# Editing a minibinder against a family 6 carbohydrate binding module

The target was a family 6 carbohydrate binding module from Flavobacteriaceae.

Target sequence: MKFIITLFLSLFLFSCQQKENKETPQTSVDNAEPVLAPENKNEEETKENKQIEDTIVMSFKNEKGLYAAEGSIDSIHSKVYVKFKNEDLGKLTAKIITTTGKGNIRFNQVIYPDKSSDGPFGMDLKIDLNQKGNHILVIGHSLMADNPYWGKFKVELENK

Starting binder sequence: MSLAERVRRAFKRRYPNYKLPTSRKEAKLYQKLFVEVARDLGITDKAQIKALWEELMGMPFYLQ

The predicted pose of the binder on its target:
């Protein structure tokens, strides 16, 4: 997968630069400063894990100590990569909770920090965390099964 | 039609009771059957069979 990752990084940076010429000292251009946002007021409340394109980075635990996020699978994002970095060895449990309809969806694969992998799993996953570092859980379909799930889901991870 | 679709159709036709595997052991059993289906279609290159399996099943190919 390294070839695809490299391409993604290029596109990401490129897109960001195209929009911005804003720092030119638009000296008083504040007049159009759209209500920008929340960057001043509600940062603390927006500590949640979000799906950006096909990826969820699990950075924040909720009050129960779980990494949680909402995701979506559709024709544009038929796989969702859930990334987390563990600092403690132990066990990981994870689950997918569907919120719309029925269909096949599962953890297809776990990719460990050393790039080895295992799978498939069901909508529940239990694995040992014998390496510290970046892990990826791949959520998706099997094209060999009927009734692919489309739509929103929740994913929860617990490192014990 | 693509090669992956040809293999997919052949596999489902031969194994209509296929169920989605949710463990490594189950998957390896289906991988053996998948190899047989691919070979019957004339696909004998192991790297190609691995790529087709991974595309269709979304999971690793473990044989060999």
């Amino acid at each position: 997968m390294k070839f695809i990752i490299t391409l993604f990084l290029s596109l990401f940076l490129f897109s960001c630069q195209q929009k911005e010429n804003k720092e030119t000292p638009q000296t008083s251009v504040d007049n159009a400063e759209p209500v920008l946002a929340p960057e001043n007021k509600n940062e603390e409340e927006t500590k949640e894990n979000k799906q950006i394109e096909d990826t969820i980075v699990m950075s924040f635990k909720n009050e129960k100590g779980l990494y949680a996020a909402e995701g979506s699978i559709d024709s544009i994002h038929s796989k969702v990569y859930v990334k987390f970095k563990n600092e403690d060895l132990g066990k990981l449990t994870a689950k997918i909770i569907t919120t719309t309809g029925k269909g096949n969806i599962r953890f297809n694969q776990v990719i460990y920090p050393d790039k080895s992998s295992d799978g498939p799993f069901g909508m529940d996953l239990k694995i040992d965390l014998n390496q510290k570092g970046n892990h990826i859980l791949v959520i998706g379909h099997s094209l060999m099964a009927d009734n692919p799930y489309w739509g929103k889901f929740k994913v929860e991870l617990e490192n014990k | 039609m693509s090669l992956a679709e040809r293999v997919r159709r052949a596999f489902k036709r031969r194994y209509p009771n296929y169920k989605l595997p949710t463990s490594r052991k189950e998957a390896k059993l289906y991988q053996k059957l998948f190899v047989e289906v691919a070979r019957d279609l004339g696909i004998t290159d192991k790297a190609q069979i691995k790529a087709l399996w991974e595309e269709l099943m979304g999971m690793p190919f473990y044989l060999q």

All structures and changes in binding described here were computed, not measured.

## Serine for Gly58, arginine for Tyr62

The first variant put serine in place of the binder's Gly58 and arginine in place of its Tyr62, both in the terminal loop. Gly58 had grazed target Asn108, Gln109 and His141, while Tyr62 had hydrogen-bonded to target Asp118 and the Gly119 backbone.

Due to these edits, the predicted interaction was undermined, and the starting design remained the running best. Ser58 bonded to the backbone of target His141, but Arg62 only skimmed the surface. Losing the tyrosine's bonds may have outweighed that gain.

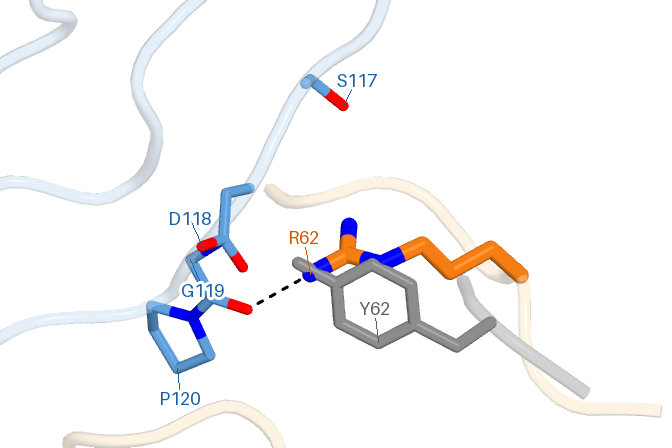
Arginine (orange) in place of Tyr62 (gray), with target Ser117 through Pro120 in blue. Here and below, any dashes link polar atoms that lie close in one sampled model; the description keeps to bonds found in a majority of the models.

## Tyrosine for Leu20, histidine for Pro60

Tyrosine went in place of Leu20, and histidine in place of Pro60. Leu20, in the loop after the first helix, had rested against target Arg106, Ser142 and Ala145, and Pro60 against target Gln109.

The pair seemed to diminish predicted affinity sharply and was dropped. Tyr20 lacked the Ala145 contact, and His60 only brushed the target. Both rings may have fitted poorly, though their effects could not be separated.

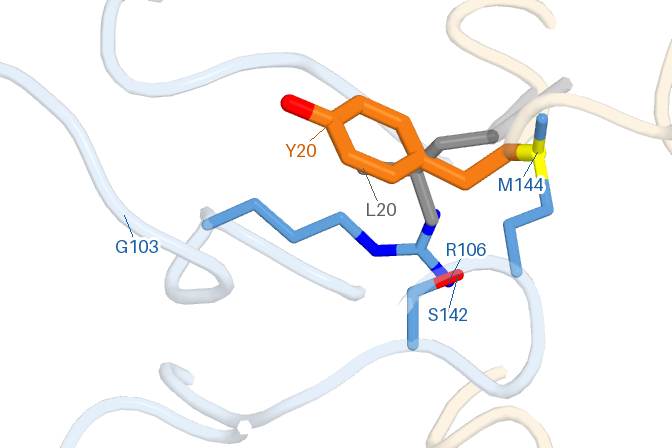
Tyrosine in place of Leu20 near target Arg106, Ser142 and Met144, with the old binder overlaid on the new pose.

## Arginine for Met57

Met57, in the binder's third helix, lay against target Met144 and bonded through its backbone to target Arg106. With arginine in its place, the binder ended up binding worse in the prediction, and the edit was not kept.

The pose shifted, with Arg57 bonding to target Ser117 and touching Pro120. A charged side chain probably made a poor partner for the nonpolar Met144.

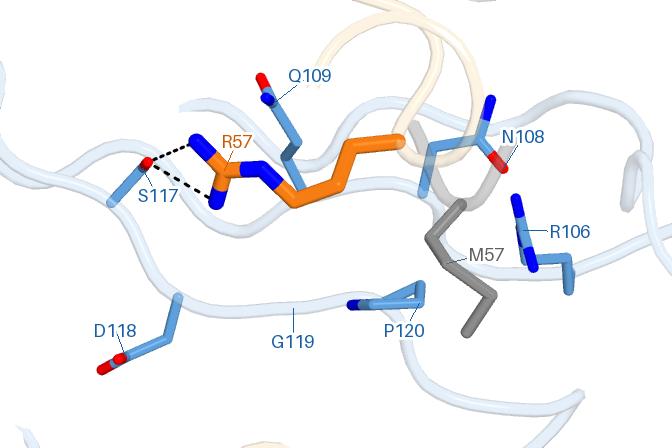
Arginine in place of Met57 near target Arg106, Ser117 and Pro120, with the old binder overlaid on the new pose.

## Valine for Arg24

Let's talk about valine in place of Arg24, a second-helix residue that had formed a salt bridge with target Asp118. It badly hurt predicted binding and was discarded.

Val24 leaned on target Gly119. Its side chain could form no hydrogen bonds, a likely drawback beside an aspartate and exposed backbone.

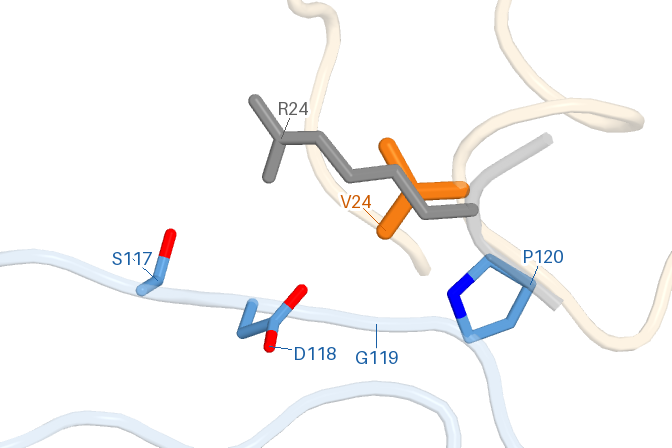
Valine in place of Arg24, beside target Ser117 through Pro120.

## Asparagine for Arg24

Asparagine in place of Arg24 also replaced the salt-bridge partner of target Asp118. Given this edit, predicted binding rose, and the variant became the running best.

Asn24 hydrogen-bonded to the backbone of target Gly119. Elsewhere, the binder's backbone gained bonds from Leu56 to target Ser142 and Met144, and from Gly58 to target Asn108. Set beside valine, this suggested that hydrogen bonding mattered more than charge at position 24.

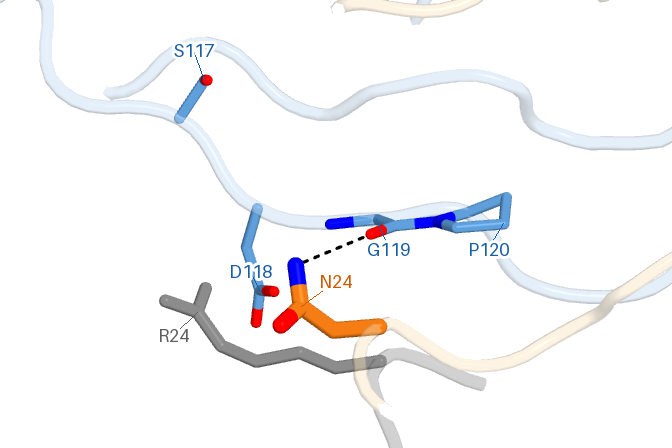
Asparagine in place of Arg24, beside target Ser117 through Pro120.

## Tryptophan for Met57

Next came tryptophan in place of Met57, which had contacted target Met144 and Arg106. Due to this edit, the modelled interaction was reinforced, and Trp57 joined Asn24 in the running best.

Trp57 still lay against Met144, while its backbone now bonded to target Ser142. Binder Arg8 and Tyr18 gained bonds to the backbone of target Leu143 and Met144, respectively, although Asn24 lost its bond to Gly119. The broad, largely nonpolar ring may have seated the binder better around Met144.

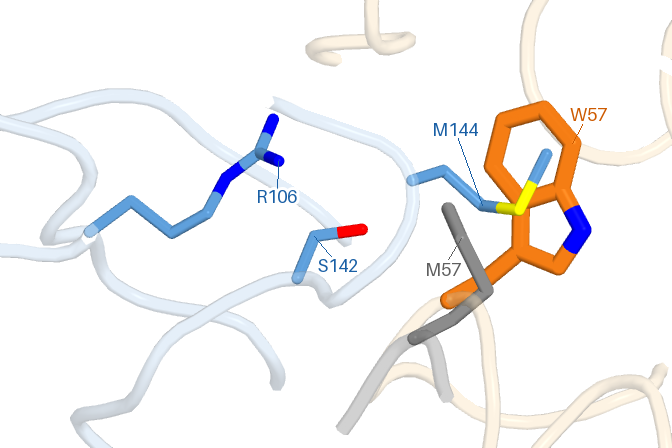
Tryptophan in place of Met57, with target Arg106, Ser142 and Met144.

## Leucine for Pro21

This variant had leucine in place of Pro21, a loop residue that had touched target Pro120 and bonded through its backbone to target Arg106. The edit seemed to diminish predicted affinity greatly, so proline stayed.

Leu21 kept the backbone bond but lost the Pro120 contact, and binder residues 56 and 57 lost their bonds to target Ser142. Proline's rigid ring may have held the loop in a useful shape.

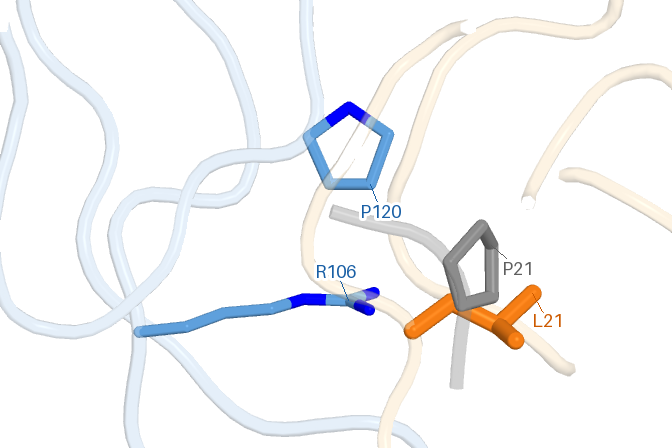
Leucine in place of Pro21, with target Arg106 and Pro120.

## Glutamate for Pro21, phenylalanine for Ser23

Glutamate in place of Pro21 came with phenylalanine in place of Ser23. Both old residues had met target Pro120, the serine through a backbone-to-backbone hydrogen bond.

As for this pair, the binder ended up with far worse predicted binding, and neither edit was kept. No reliable pose emerged, so contacts could not explain the result.

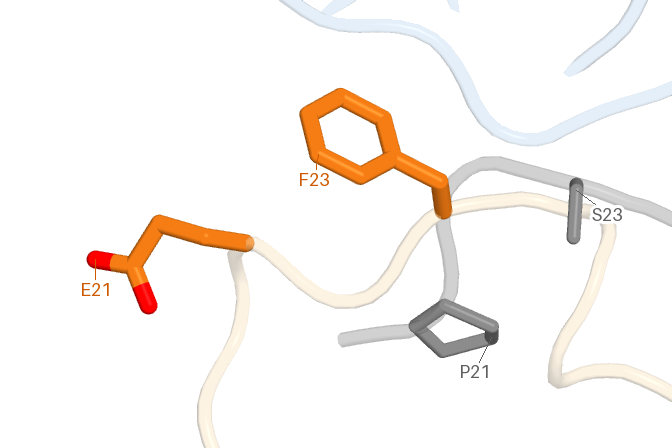
Glutamate in place of Pro21 and phenylalanine in place of Ser23, with the old binder overlaid on the new pose and no target residue close enough to draw.

## Methionine for Leu20, asparagine for Leu56

Consider methionine in place of Leu20 with asparagine in place of Leu56. Leu20 had touched target Arg106, Ser142, Met144 and Ala145. Leu56, in the third helix, had lain against Met144 and bonded through its backbone to target Ser142 through Met144.

The edits helped predicted binding, and both entered the running best. Met20 kept the leucine's contacts except Arg106, and Asn56 kept those of Leu56. Binder Arg8 traded its bond to target Leu143 for packing, and Lys12 lost a salt bridge to target Asp146. These changes did not explain the gain, and neither edit could be credited alone.

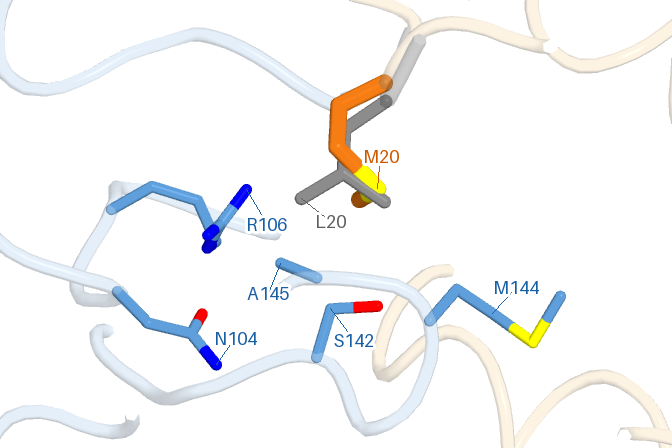
Methionine in place of Leu20, with target Arg106, Ser142, Met144 and Ala145.

## Methionine for Ser23

Methionine went in place of Ser23, whose backbone had bonded to that of target Pro120. Given this edit, predicted binding dropped steeply, and serine stayed.

The backbone bond survived, but binder Tyr18 and Trp57 lost their hydrogen bonds as other contacts formed. The local contacts offered no explanation, though a small polar residue may suit this spot just before the second helix.

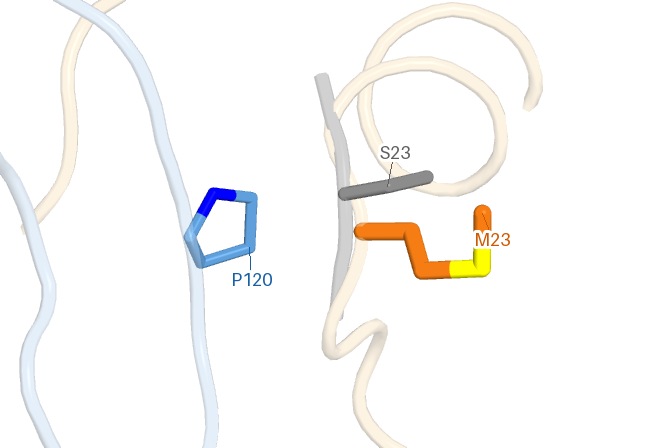
Methionine in place of Ser23, beside target Pro120.

## Phenylalanine for Tyr18, proline for Met20

This variant put phenylalanine in place of Tyr18 and proline in place of Met20. Tyr18 had touched target Met144 and bonded to its backbone, while Met20 had covered target Ser142, Met144 and Ala145.

Due to these edits, the computed interaction was severely undermined, and both were dropped. Phe18 still touched Met144 but had no hydroxyl for the bond, and Pro20 reached only Ala145. Either loss could have contributed.

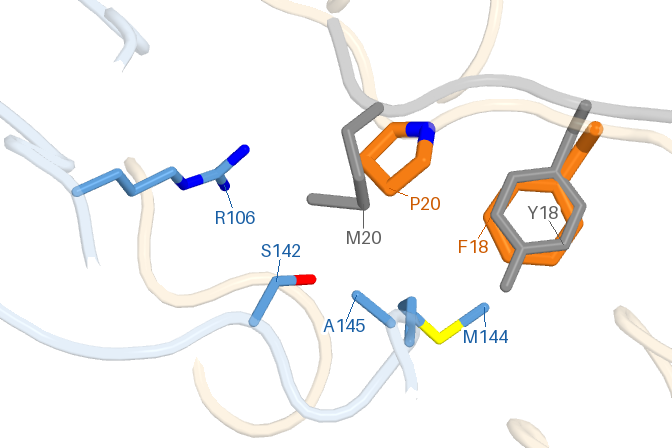
Proline in place of Met20 and phenylalanine in place of Tyr18, with target Arg106, Ser142, Met144 and Ala145.

## Arginine for Met20

Arginine in place of Met20 changed the side chain facing target Ser142, Met144 and Ala145. It seemed to diminish predicted affinity drastically and was not kept.

The resulting pose was too uncertain to interpret. A positive charge plausibly sat poorly on a largely nonpolar patch near target Arg106.

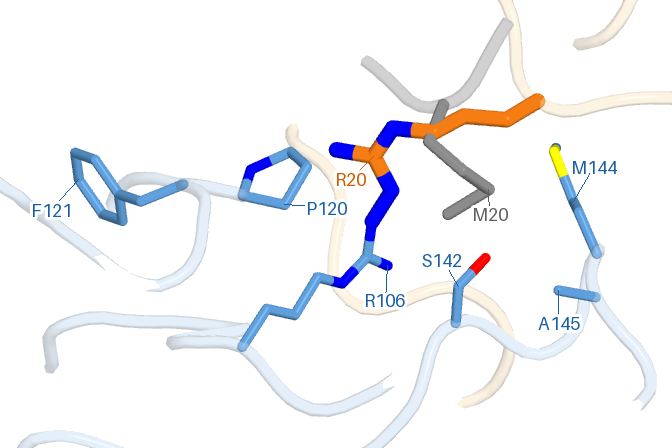
Arginine in place of Met20, with target residues including Arg106, Ser142, Met144 and Ala145.

## Serine for Tyr18, leucine for Asn24

Serine went in place of Tyr18, and leucine in place of Asn24. Tyr18 had held target Met144, and Asn24 by now hydrogen-bonded to target Asp118.

With these edits, the binder ended up binding far worse in the prediction, leaving the running best unchanged. It could not be placed confidently on the target. Removing the aromatic ring, the polar amide or both may have been responsible.

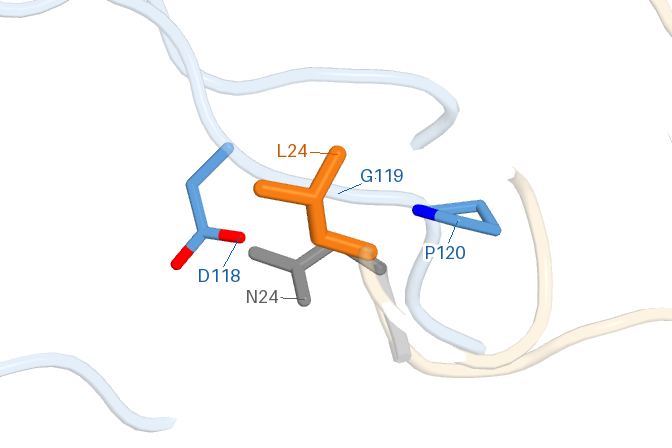
Leucine in place of Asn24, with target Asp118, Gly119 and Pro120.

## Phenylalanine for Trp57, tyrosine for Met59

Let's turn to phenylalanine in place of Trp57 and tyrosine in place of Met59. Trp57 had contacted target Met144 and Ser142, and Met59, in the terminal loop, had rested on target Pro120.

Together they hurt predicted binding badly and were discarded. Tyr59 kept Pro120 and added target Asn108. Phe57 kept Met144 but lost the backbone bond to Ser142, while Tyr18's bond and Met20's contact with Met144 also disappeared. The smaller ring may have supported this cluster less well, though Tyr59 could share the blame.

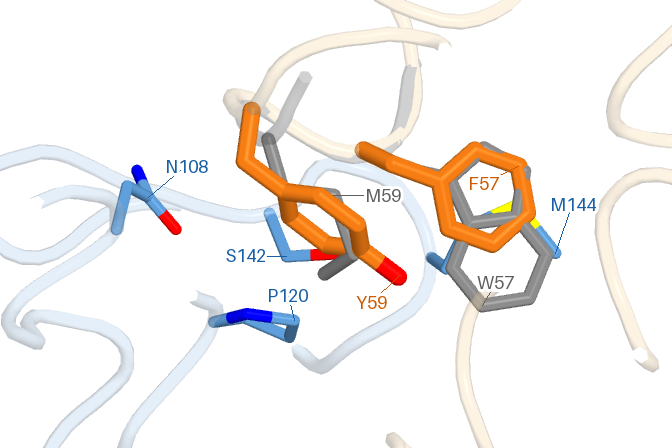
Phenylalanine in place of Trp57 and tyrosine in place of Met59 near target Asn108, Pro120, Ser142 and Met144, with the old binder overlaid on the new pose.

## Methionine for Tyr18, leucine for Met20

Methionine in place of Tyr18 came with leucine in place of Met20, changing loop residues that had both touched target Met144. Given these edits, predicted binding dropped, and the running best stood.

Met18 made no lasting contact with the target, whereas Leu20 covered Met20's patch plus target Arg106. Losing the tyrosine looked the likelier cause, although it was not tested alone.

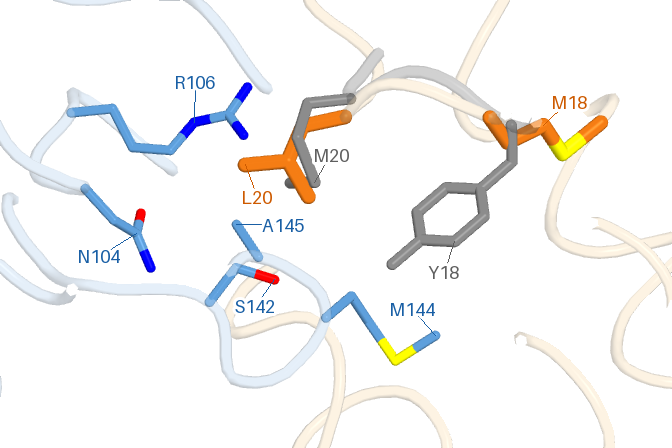
Leucine in place of Met20 and methionine in place of Tyr18, with target Arg106, Ser142, Met144 and Ala145.

## Arginine for Lys12, proline for Gly58

Arginine went in place of Lys12, and proline in place of Gly58. Lys12, in the first helix, had touched target Met144, and the Gly58 backbone had bonded to target Asn108.

Due to these edits, the predicted interaction was heavily undermined, and neither was kept. There was no dependable pose to explain why. Proline may have blocked a backbone shape that glycine allowed at the end of the third helix.

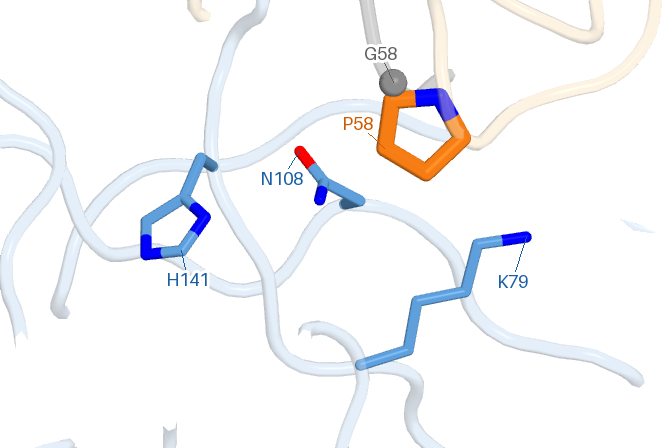
Proline in place of Gly58, with target Lys79, Asn108 and His141.

## The resulting design

The overall best carried methionine in place of Leu20, asparagine in place of both Arg24 and Leu56, and tryptophan in place of Met57. It was predicted to bind far better than the start, with a confidently modelled interface.

Final binder sequence: MSLAERVRRAFKRRYPNYKMPTSNKEAKLYQKLFVEVARDLGITDKAQIKALWEENWGMPFYLQ

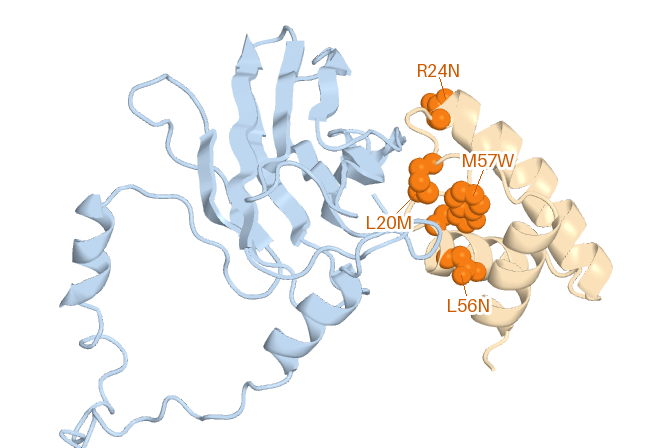
The final complex, with the target pale blue, the binder pale orange and the side chains that differ from the start as orange spheres.

## What this target wants from a binder

The predictions favored surrounding target Met144 with binder Arg8, Phe11, Lys12, Tyr18, Met20, Asn56 and Trp57, while hydrogen-bonding to the nearby target backbone. They preferred tyrosine's ring and hydroxyl at 18, a flexible nonpolar chain at 20 and a large aromatic at 57. Position 56 bonded through its backbone, and asparagine there was favored in combination with Met20.

Along target Asp118 through Phe121, they favored rigid proline at binder position 21, small serine at 23 and a polar side chain at 24, where asparagine beat arginine. In the binder's terminal loop, Gly58, Met59, Pro60 and Tyr62 were best retained, though each was changed only in a paired edit.

The clearest things to avoid, each predicted to weaken binding by itself, were arginine at 20 or 57, leucine at 21, methionine at 23 and valine at 24.